# Antibody Fv variants against a Campylobacter ABM domain-containing protein

Target sequence: MVGFYVNVKLKAGCEAKFEEILKEIVPASRKDKGCISYECGVVAGTQREYCFMESWENLESQKEHMKSAHMVKNAAALEACKESQEVKIINFVSVKE

Starting Fv, numbered sequentially along each chain: VH: QVQLQESGPGLVKPSETLSLTCTVSGFSIGSYALHWVRQAPGKGLEWLGVILGPVYIEYNTPFTSRLTISVDTSKNQFSLKLSSVTAADTAVYYCARGNFRYFDHWGQGTLVTVSS VL: EIVLTQSPDFQSVTPKEKVTITCRASQSVLTLLHWYQQKPDQSPKLLIKHASTLQSGIPSRFSGSGSGTDFTLTINSLEAEDAATYYCQQGLGPPYTFGQGTKLEIK

Predicted complex (target, then binder):
Amino acid sequence: MVGFYVNVKLKAGCEAKFEEILKEIVPASRKDKGCISYECGVVAGTQREYCFMESWENLESQKEHMKSAHMVKNAAALEACKESQEVKIINFVSVKE
Amino acid sequence: QVQLQESGPGLVKPSETLSLTCTVSGFSIGSYALHWVRQAPGKGLEWLGVILGPVYIEYNTPFTSRLTISVDTSKNQFSLKLSSVTAADTAVYYCARGNFRYFDHWGQGTLVTVSS
Amino acid sequence: EIVLTQSPDFQSVTPKEKVTITCRASQSVLTLLHWYQQKPDQSPKLLIKHASTLQSGIPSRFSGSGSGTDFTLTINSLEAEDAATYYCQQGLGPPYTFGQGTKLEIK
Repeated sequence: MVGFYVNVKLKAGCEAKFEEILKEIVPASRKDKGCISYECGVVAGTQREYCFMESWENLESQKEHMKSAHMVKNAAALEACKESQEVKIINFVSVKE
Repeated sequence: QVQLQESGPGLVKPSETLSLTCTVSGFSIGSYALHWVRQAPGKGLEWLGVILGPVYIEYNTPFTSRLTISVDTSKNQFSLKLSSVTAADTAVYYCARGNFRYFDHWGQGTLVTVSS
Repeated sequence: EIVLTQSPDFQSVTPKEKVTITCRASQSVLTLLHWYQQKPDQSPKLLIKHASTLQSGIPSRFSGSGSGTDFTLTINSLEAEDAATYYCQQGLGPPYTFGQGTKLEIK
């Protein structure tokens, strides 16, 4: 299980457009093979910082996700909204119940 | 102020391992996709592979058995090792920064010649 | 593998002329097609991203168009410093591929 935590700072005025794109890509990404969870939200205390919080069964699933129709279709529009981004790849600590 | 700079031996013997290092500055090395691209003399560009952090790695299909890409975030460096080289591996090797779509900053390139 | 075929391979051009270079993809890459300029003895430089978006710092005489399989790079008033080889690159996903290049020389 691998996580992708992507912090995105938006260009001023792009919040509404970015959130419209999320309405398509978040539900579609949750259906991608090997997706365990896929969420995006605004970082508390900010107005234009968002974080994608993704969990995948393995790296191959996330790689295939980046080639999916919903991600490819929206790549240019997402980039037009982004001022900067930072990616952290997470190896989860194994915790048994 | 984004900069990438390739370094390593310019001459490698056939059957040995080609080893290059790219030193980066002006950005967080762990947050960008980092690529190797090569260009044989008088030829076009060939993408070799990508790394994001120490674990996200992809190689171009012909190179999957010979190519290793790694990153050392403490040194702001990422590296290429290409094993079992032949004269066909003679090329200018570029490191590049990008995302999973295109390459927005390139190193100056370093020529590696494979010869006895 | 997605094959990109550029046309022409070589063109000798006069300053201030309009130059058109084409790139055809073997399958649809939507708008994920990017253009690079490589001057002699230099590394490639990103010109156009996502088919038509000009990279910061690139002169406005450069433009790009197209979607799907057919793409065009245009230089509307060629300058002497534009003598270079131009490459298209598909960004659909790994493995990334480049066109074979188009070399522009000044008459």

All structures and effects on binding were computed predictions, best read as plausible estimates rather than measurements.

## CDR-H3 and the target helices

The first variant, VH Arg101→Thr/Tyr102→Leu, altered CDR-H3, where the arginine hydrogen-bonded to the target's Met66 backbone and the tyrosine to Glu79 (residues without VH or VL are the target's). Once these replacements were introduced, the Fv became a far weaker predicted binder. No reliable pose emerged, and their effects could not be separated.

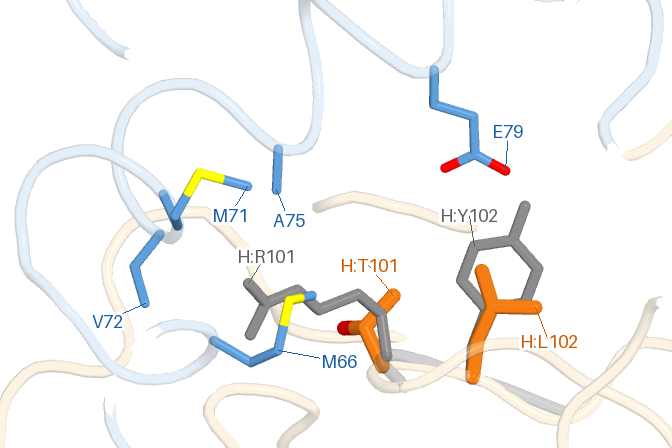
VH Arg101→Thr/Tyr102→Leu overlaid on the earlier pose near Met66 and Glu79, with old side chains gray, new ones orange and target residues blue. The close-ups each come from a single predicted structure, whose polar contacts are dashed; the text counts only contacts that most of the models share.

VH Ser31→Met/Arg101→Glu changed the same arginine and a CDR-H1 serine resting against Glu86. The model suggested that this left affinity far lower than before. The Fv could not be placed with confidence.

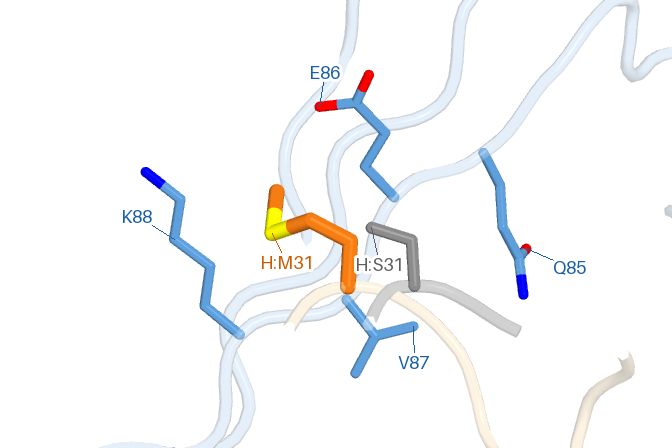
VH Ser31→Met near Glu86 and Val87.

VH Arg101→Met alone replaced the side chain bonded to Met66. With it in place, the modelled Fv appeared to greatly underperform the running best, still the starting design. Its pose was uncertain, but methionine's inability to donate that hydrogen bond offered a likely reason.

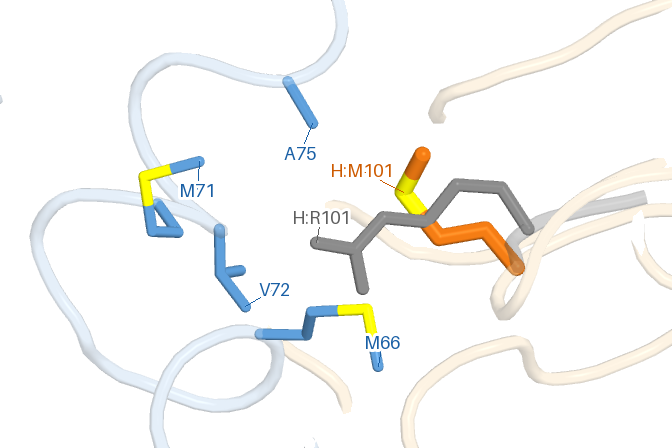
VH Arg101→Met near Met66 and Ala75.

VH Tyr102→Lys/VL Leu32→Tyr altered the Glu79 contact and a CDR-L1 leucine lying against Val72. Under these replacements, predicted affinity fell sharply. No dependable pose was available to explain the loss.

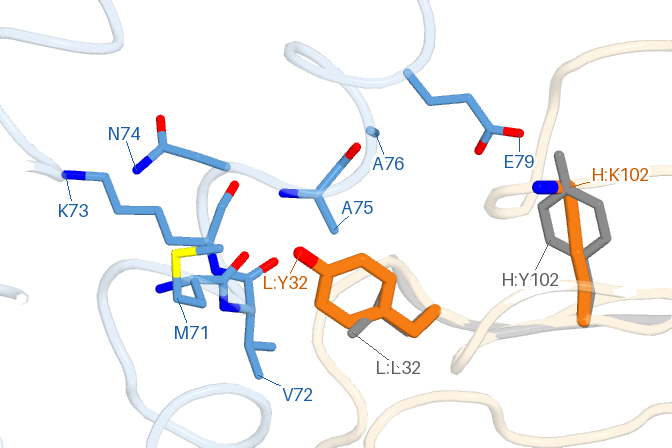
VH Tyr102→Lys/VL Leu32→Tyr overlaid on the earlier pose near Val72 and Glu79.

## CDR-L2 and CDR-L3

VL Thr53→Ile/Gly93→Glu changed one residue in each loop, neither in stable contact with the target. Once the pair was introduced, the Fv became a far tighter predicted binder and the running best. VL Ile53 lay against Glu79 and Ala80, while VL Glu93 only grazed Lys67. Framework VL Lys49 gained a salt bridge to Glu79, and VH Tyr32 met Glu86. Added nonpolar packing and complementary charge may both have contributed.

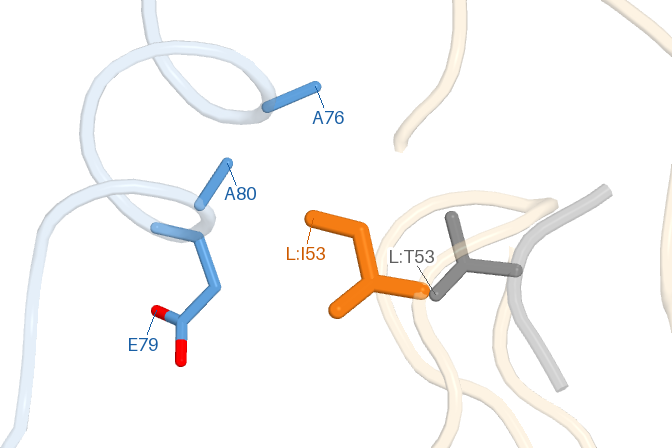
VL Thr53→Ile near Ala76, Glu79 and Ala80.

## The VH loops across strands and helices

VH Val55→Leu enlarged a CDR-H2 residue touching Ile89. The model suggested that this left affinity about where it was, and valine was retained. Leucine made the same contact, so its extra carbon apparently added little.

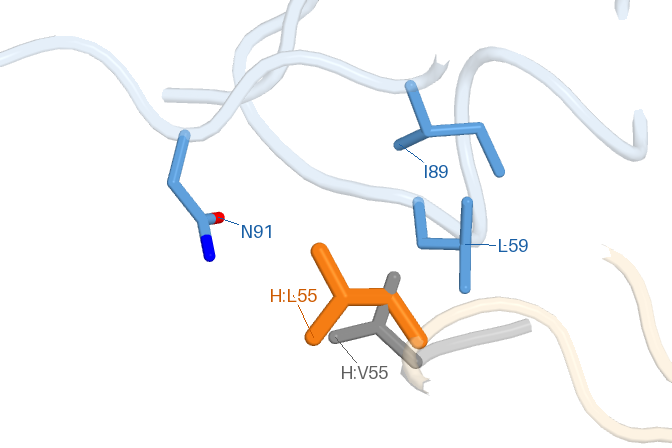
VH Val55→Leu near Leu59 and Ile89.

VH Gly30→Asn added a side chain where CDR-H1 brushed Val87. With it in place, the modelled Fv appeared to outbind the running best, and it was kept. The asparagine remained peripheral, but neighbouring VH Ser31 gained a hydrogen bond to the Val87 backbone, suggesting an indirect effect on loop shape.

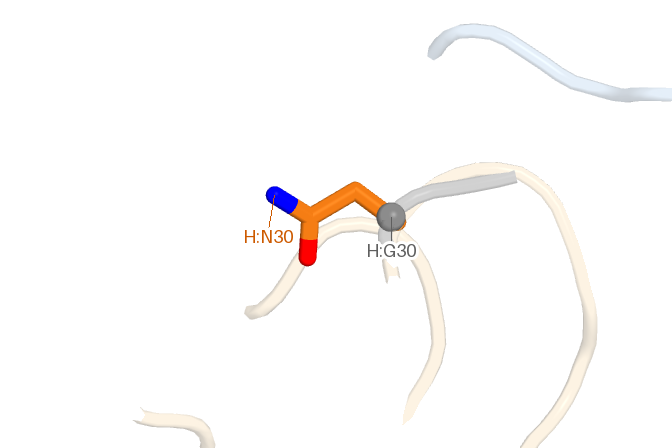
VH Gly30→Asn, with no target residue near enough to draw.

VH Phe100→Met/Tyr102→His replaced CDR-H3 rings contacting Met66 and Glu79, respectively. Under this pair, predicted affinity went up, and both were carried forward. VH Met100 made no stable contact and VH His102 scarcely reached Glu79, so the contacts did not explain the gain.

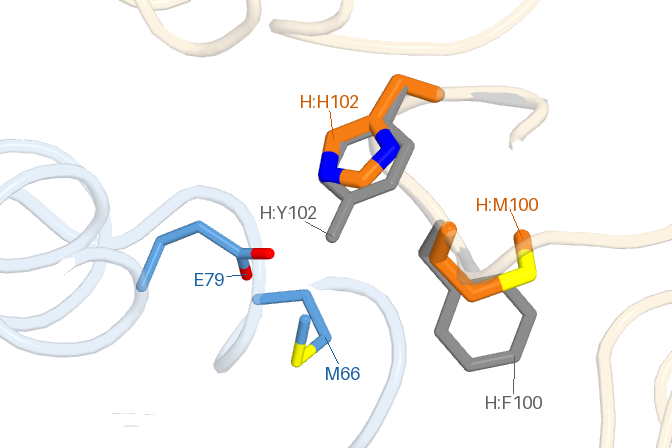
VH Phe100→Met/Tyr102→His near Met66 and Glu79.

VH Tyr56→Leu/Asn99→Leu changed a CDR-H2 ring seated against Phe4, Leu59 and Lys63, and a CDR-H3 residue grazing Glu79. Once both were introduced, the Fv became a much weaker predicted binder. VH Leu56 no longer reached Leu59, while VH Leu99 met Gln85. Losing either the broad aromatic surface or the polar group near Glu79 could have been responsible.

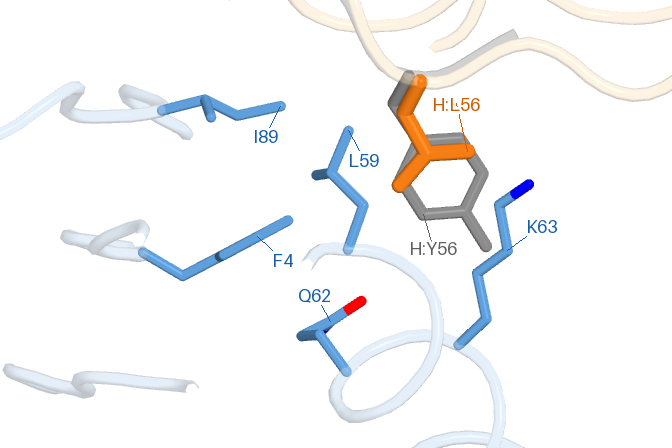
VH Tyr56→Leu near Phe4, Leu59 and Lys63.

VH Arg101→Glu reversed the charge of the residue bonded to Met66. The model suggested that this left affinity far lower than before. The hydrogen bond vanished, CDR-H2 lost contacts with Val87 and Phe4, and the new carboxylate lay near Glu79, which probably repelled it.

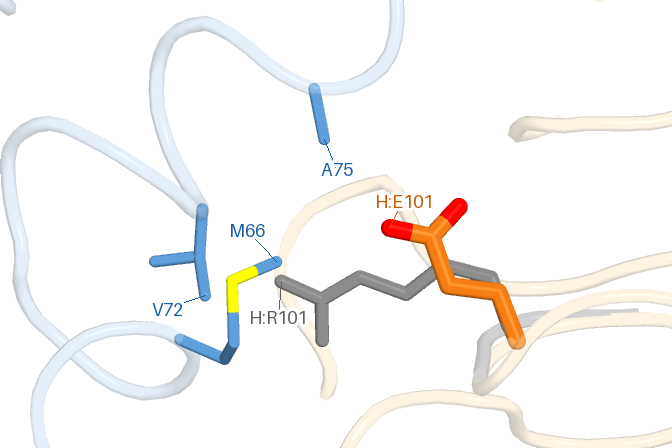
VH Arg101→Glu near Met66, Val72 and Ala75.

## Contacts around Val72, Val87 and Met66

VL Leu92→Ala shortened a CDR-L3 side chain resting on Val72. With it in place, the modelled Fv appeared to underperform the running best. Alanine made no lasting contact, presumably being too short to cover this nonpolar patch.

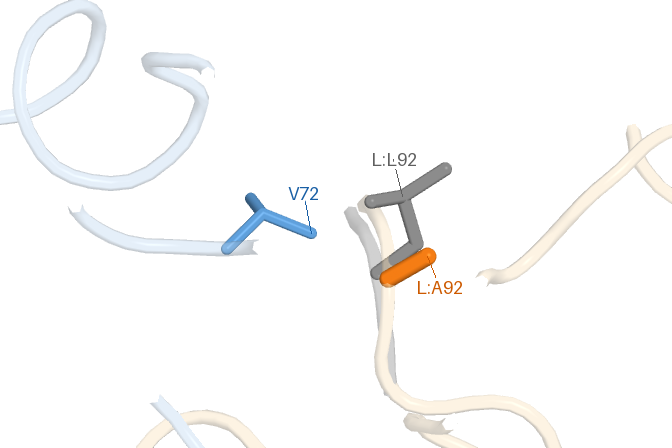
VL Leu92→Ala near Val72.

VH Ser31→Asn replaced a serine that touched Glu86 and hydrogen-bonded to the Val87 backbone through both main chain and side chain. Under this replacement, predicted affinity went down. Asparagine packed against both residues but kept only the main-chain bond, suggesting that the small hydroxyl fitted the strand better.

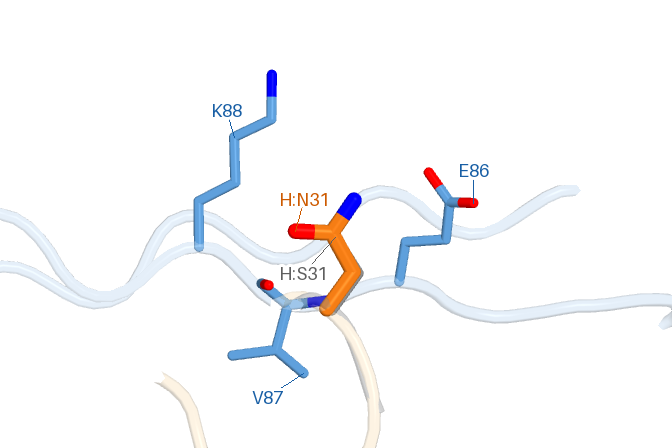
VH Ser31→Asn near Glu86 and Val87.

VH Arg101→Met again removed the donor to Met66, now in the updated running best. Once it was introduced, the Fv became a far weaker predicted binder. Methionine merely brushed Ala75, and VL Ile53 lost contact with Glu79. A long nonpolar chain apparently could not substitute for the guanidinium group.

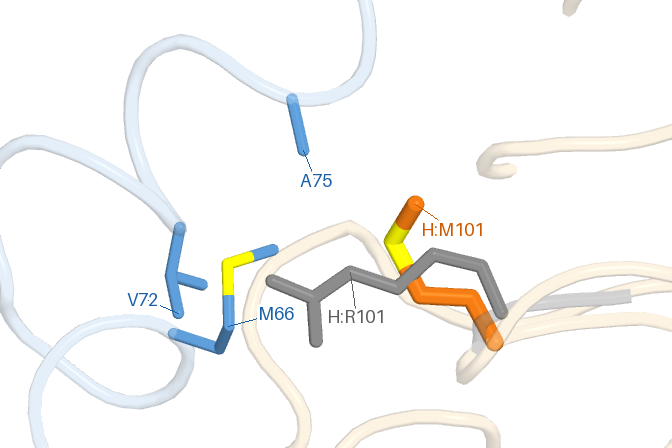
VH Arg101→Met near Met66, Val72 and Ala75.

VL Ile53→Thr/Leu92→Val restored threonine where isoleucine met Glu79 and Ala80, and shortened the residue on Val72. The model suggested that this left affinity much lower than before. VL Val92 still reached Val72, but VL Thr53 disengaged, and distant VH Ser31 lost both bonds to Val87. Lost isoleucine packing was a plausible cause, although neither replacement was tested alone.

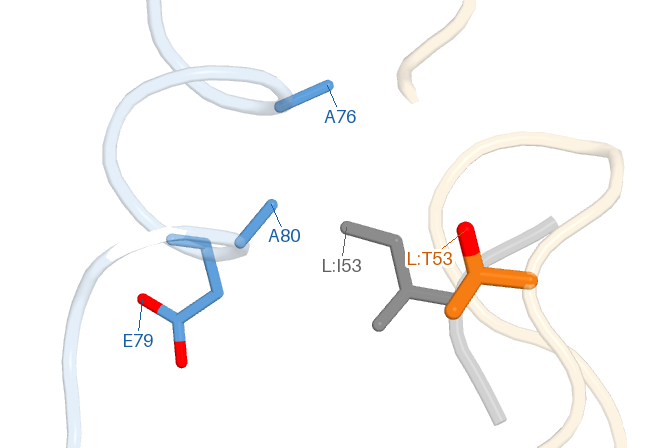
VL Ile53→Thr near Ala76, Glu79 and Ala80.

VH Arg101→Tyr/VL Ile53→Val altered the Met66 donor and the residue covering Glu79 and Ala80. With both in place, the modelled Fv appeared to underperform the running best. Tyrosine kept the Met66 hydrogen bond and lay against Met66 and Ala75, whereas valine only skimmed Ala76. The preserved bond may explain why the loss was milder than with methionine or glutamate at VH position 101.

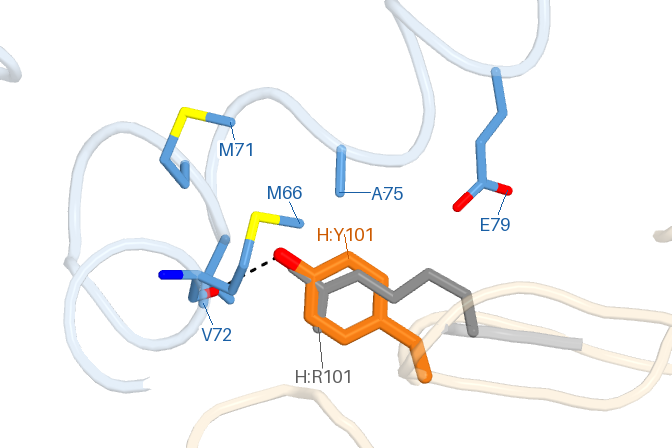
VH Arg101→Tyr near Met66 and Ala75.

## CDR-L1 and CDR-L3

VL Leu30→Gly removed a CDR-L1 side chain that leaned on Val72. Under this replacement, predicted affinity went up, and the variant became the running best. Packing on Val72 diminished and CDR-H2 lost some contacts, but VL Glu93 formed a salt bridge with Lys67 and VH Arg101 settled against Met66. Removing bulk may have let the Fv seat differently.

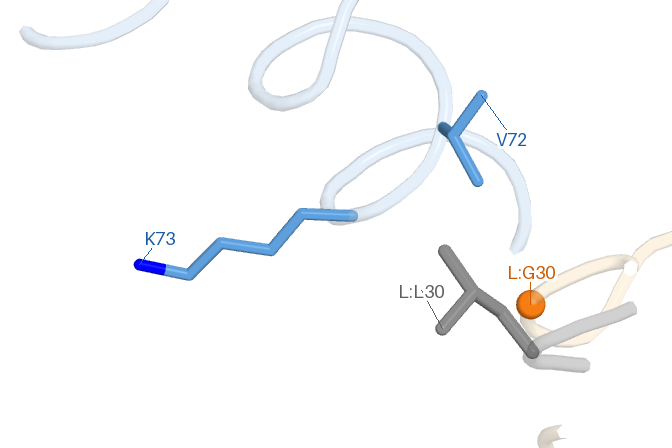
VL Leu30→Gly near Val72 and Lys73.

VL Leu92→Ser replaced a leucine by then only marginally touching Lys67 and Val72. Once it was introduced, the Fv became a weaker predicted binder. Serine grazed Lys67 alone, and both the VL Glu93 salt bridge and the VH Arg101 packing were lost. Leucine's bulk may have supported those contacts indirectly.

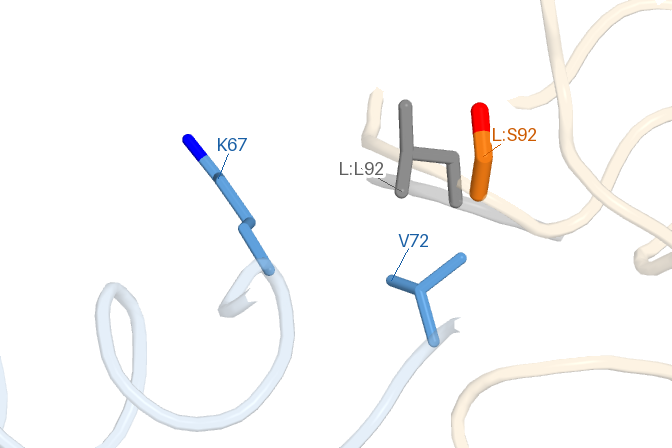
VL Leu92→Ser near Lys67 and Val72.

## CDR-H2 and the target strand

VH Leu52→Ala/VL Thr31→Asn changed a CDR-H2 leucine spanning Val87 and Ile89, and a CDR-L1 threonine lightly touching Val72 and Ala76. The model suggested that this left affinity far lower than before. Alanine hardly reached Ile89, asparagine grazed Val72, and VH Ser31 lost its bonds to Val87. Reduced hydrophobic cover of the strand was a likely cause, though the VL replacement could have contributed.

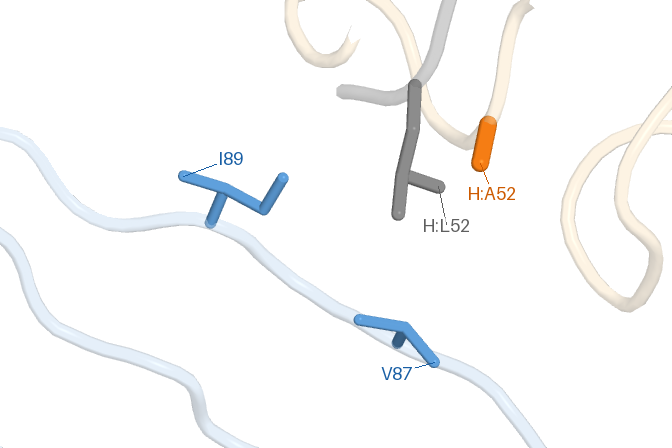
VH Leu52→Ala near Val87 and Ile89.

## The whole interface

The best design overall carried VH Gly30→Asn/Phe100→Met/Tyr102→His and VL Leu30→Gly/Thr53→Ile/Gly93→Glu. It had a confidently modelled interface and was predicted to bind far better than the starting Fv.

Final sequence: VH: QVQLQESGPGLVKPSETLSLTCTVSGFSINSYALHWVRQAPGKGLEWLGVILGPVYIEYNTPFTSRLTISVDTSKNQFSLKLSSVTAADTAVYYCARGNMRHFDHWGQGTLVTVSS VL: EIVLTQSPDFQSVTPKEKVTITCRASQSVGTLLHWYQQKPDQSPKLLIKHASILQSGIPSRFSGSGSGTDFTLTINSLEAEDAATYYCQQGLEPPYTFGQGTKLEIK

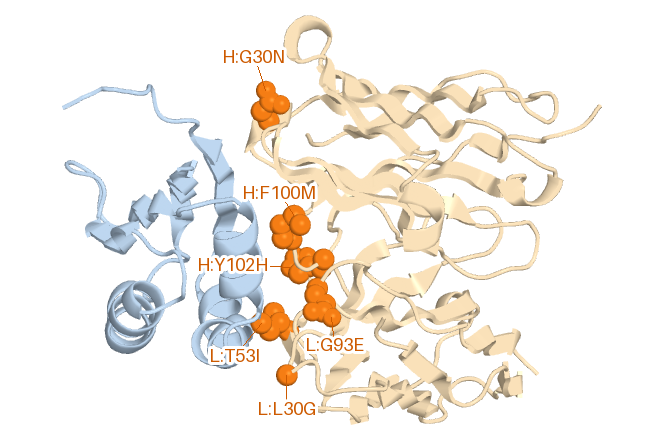
The final complex, with the target pale blue, the Fv pale orange and side chains differing from the start as orange spheres.

Along the target's helices, the predictions favored a long hydrogen-bond donor to the Met66 backbone, best supplied by VH Arg101. They also favored a design with nonpolar VL Ile53 over Ala76, Glu79 and Ala80, and with complementary charges: VL Lys49 at Glu79, VL Glu93 at Lys67 and VH Glu58 at Lys63. Near Val72, glycine was preferred at VL position 30, but leucine at VL position 92.

On the strands, they favored the small hydroxyl of VH Ser31 at the Val87 backbone. Paired replacements suggested, less directly, keeping hydrophobic VH Leu52 over Val87 and Ile89, and aromatic VH Tyr56 against Phe4. The changes to avoid, by these predictions, were an acidic or purely nonpolar residue at VH position 101, a bulkier one at VH position 31, and smaller side chains in place of VH Leu52, VH Tyr56, VL Ile53 or VL Leu92.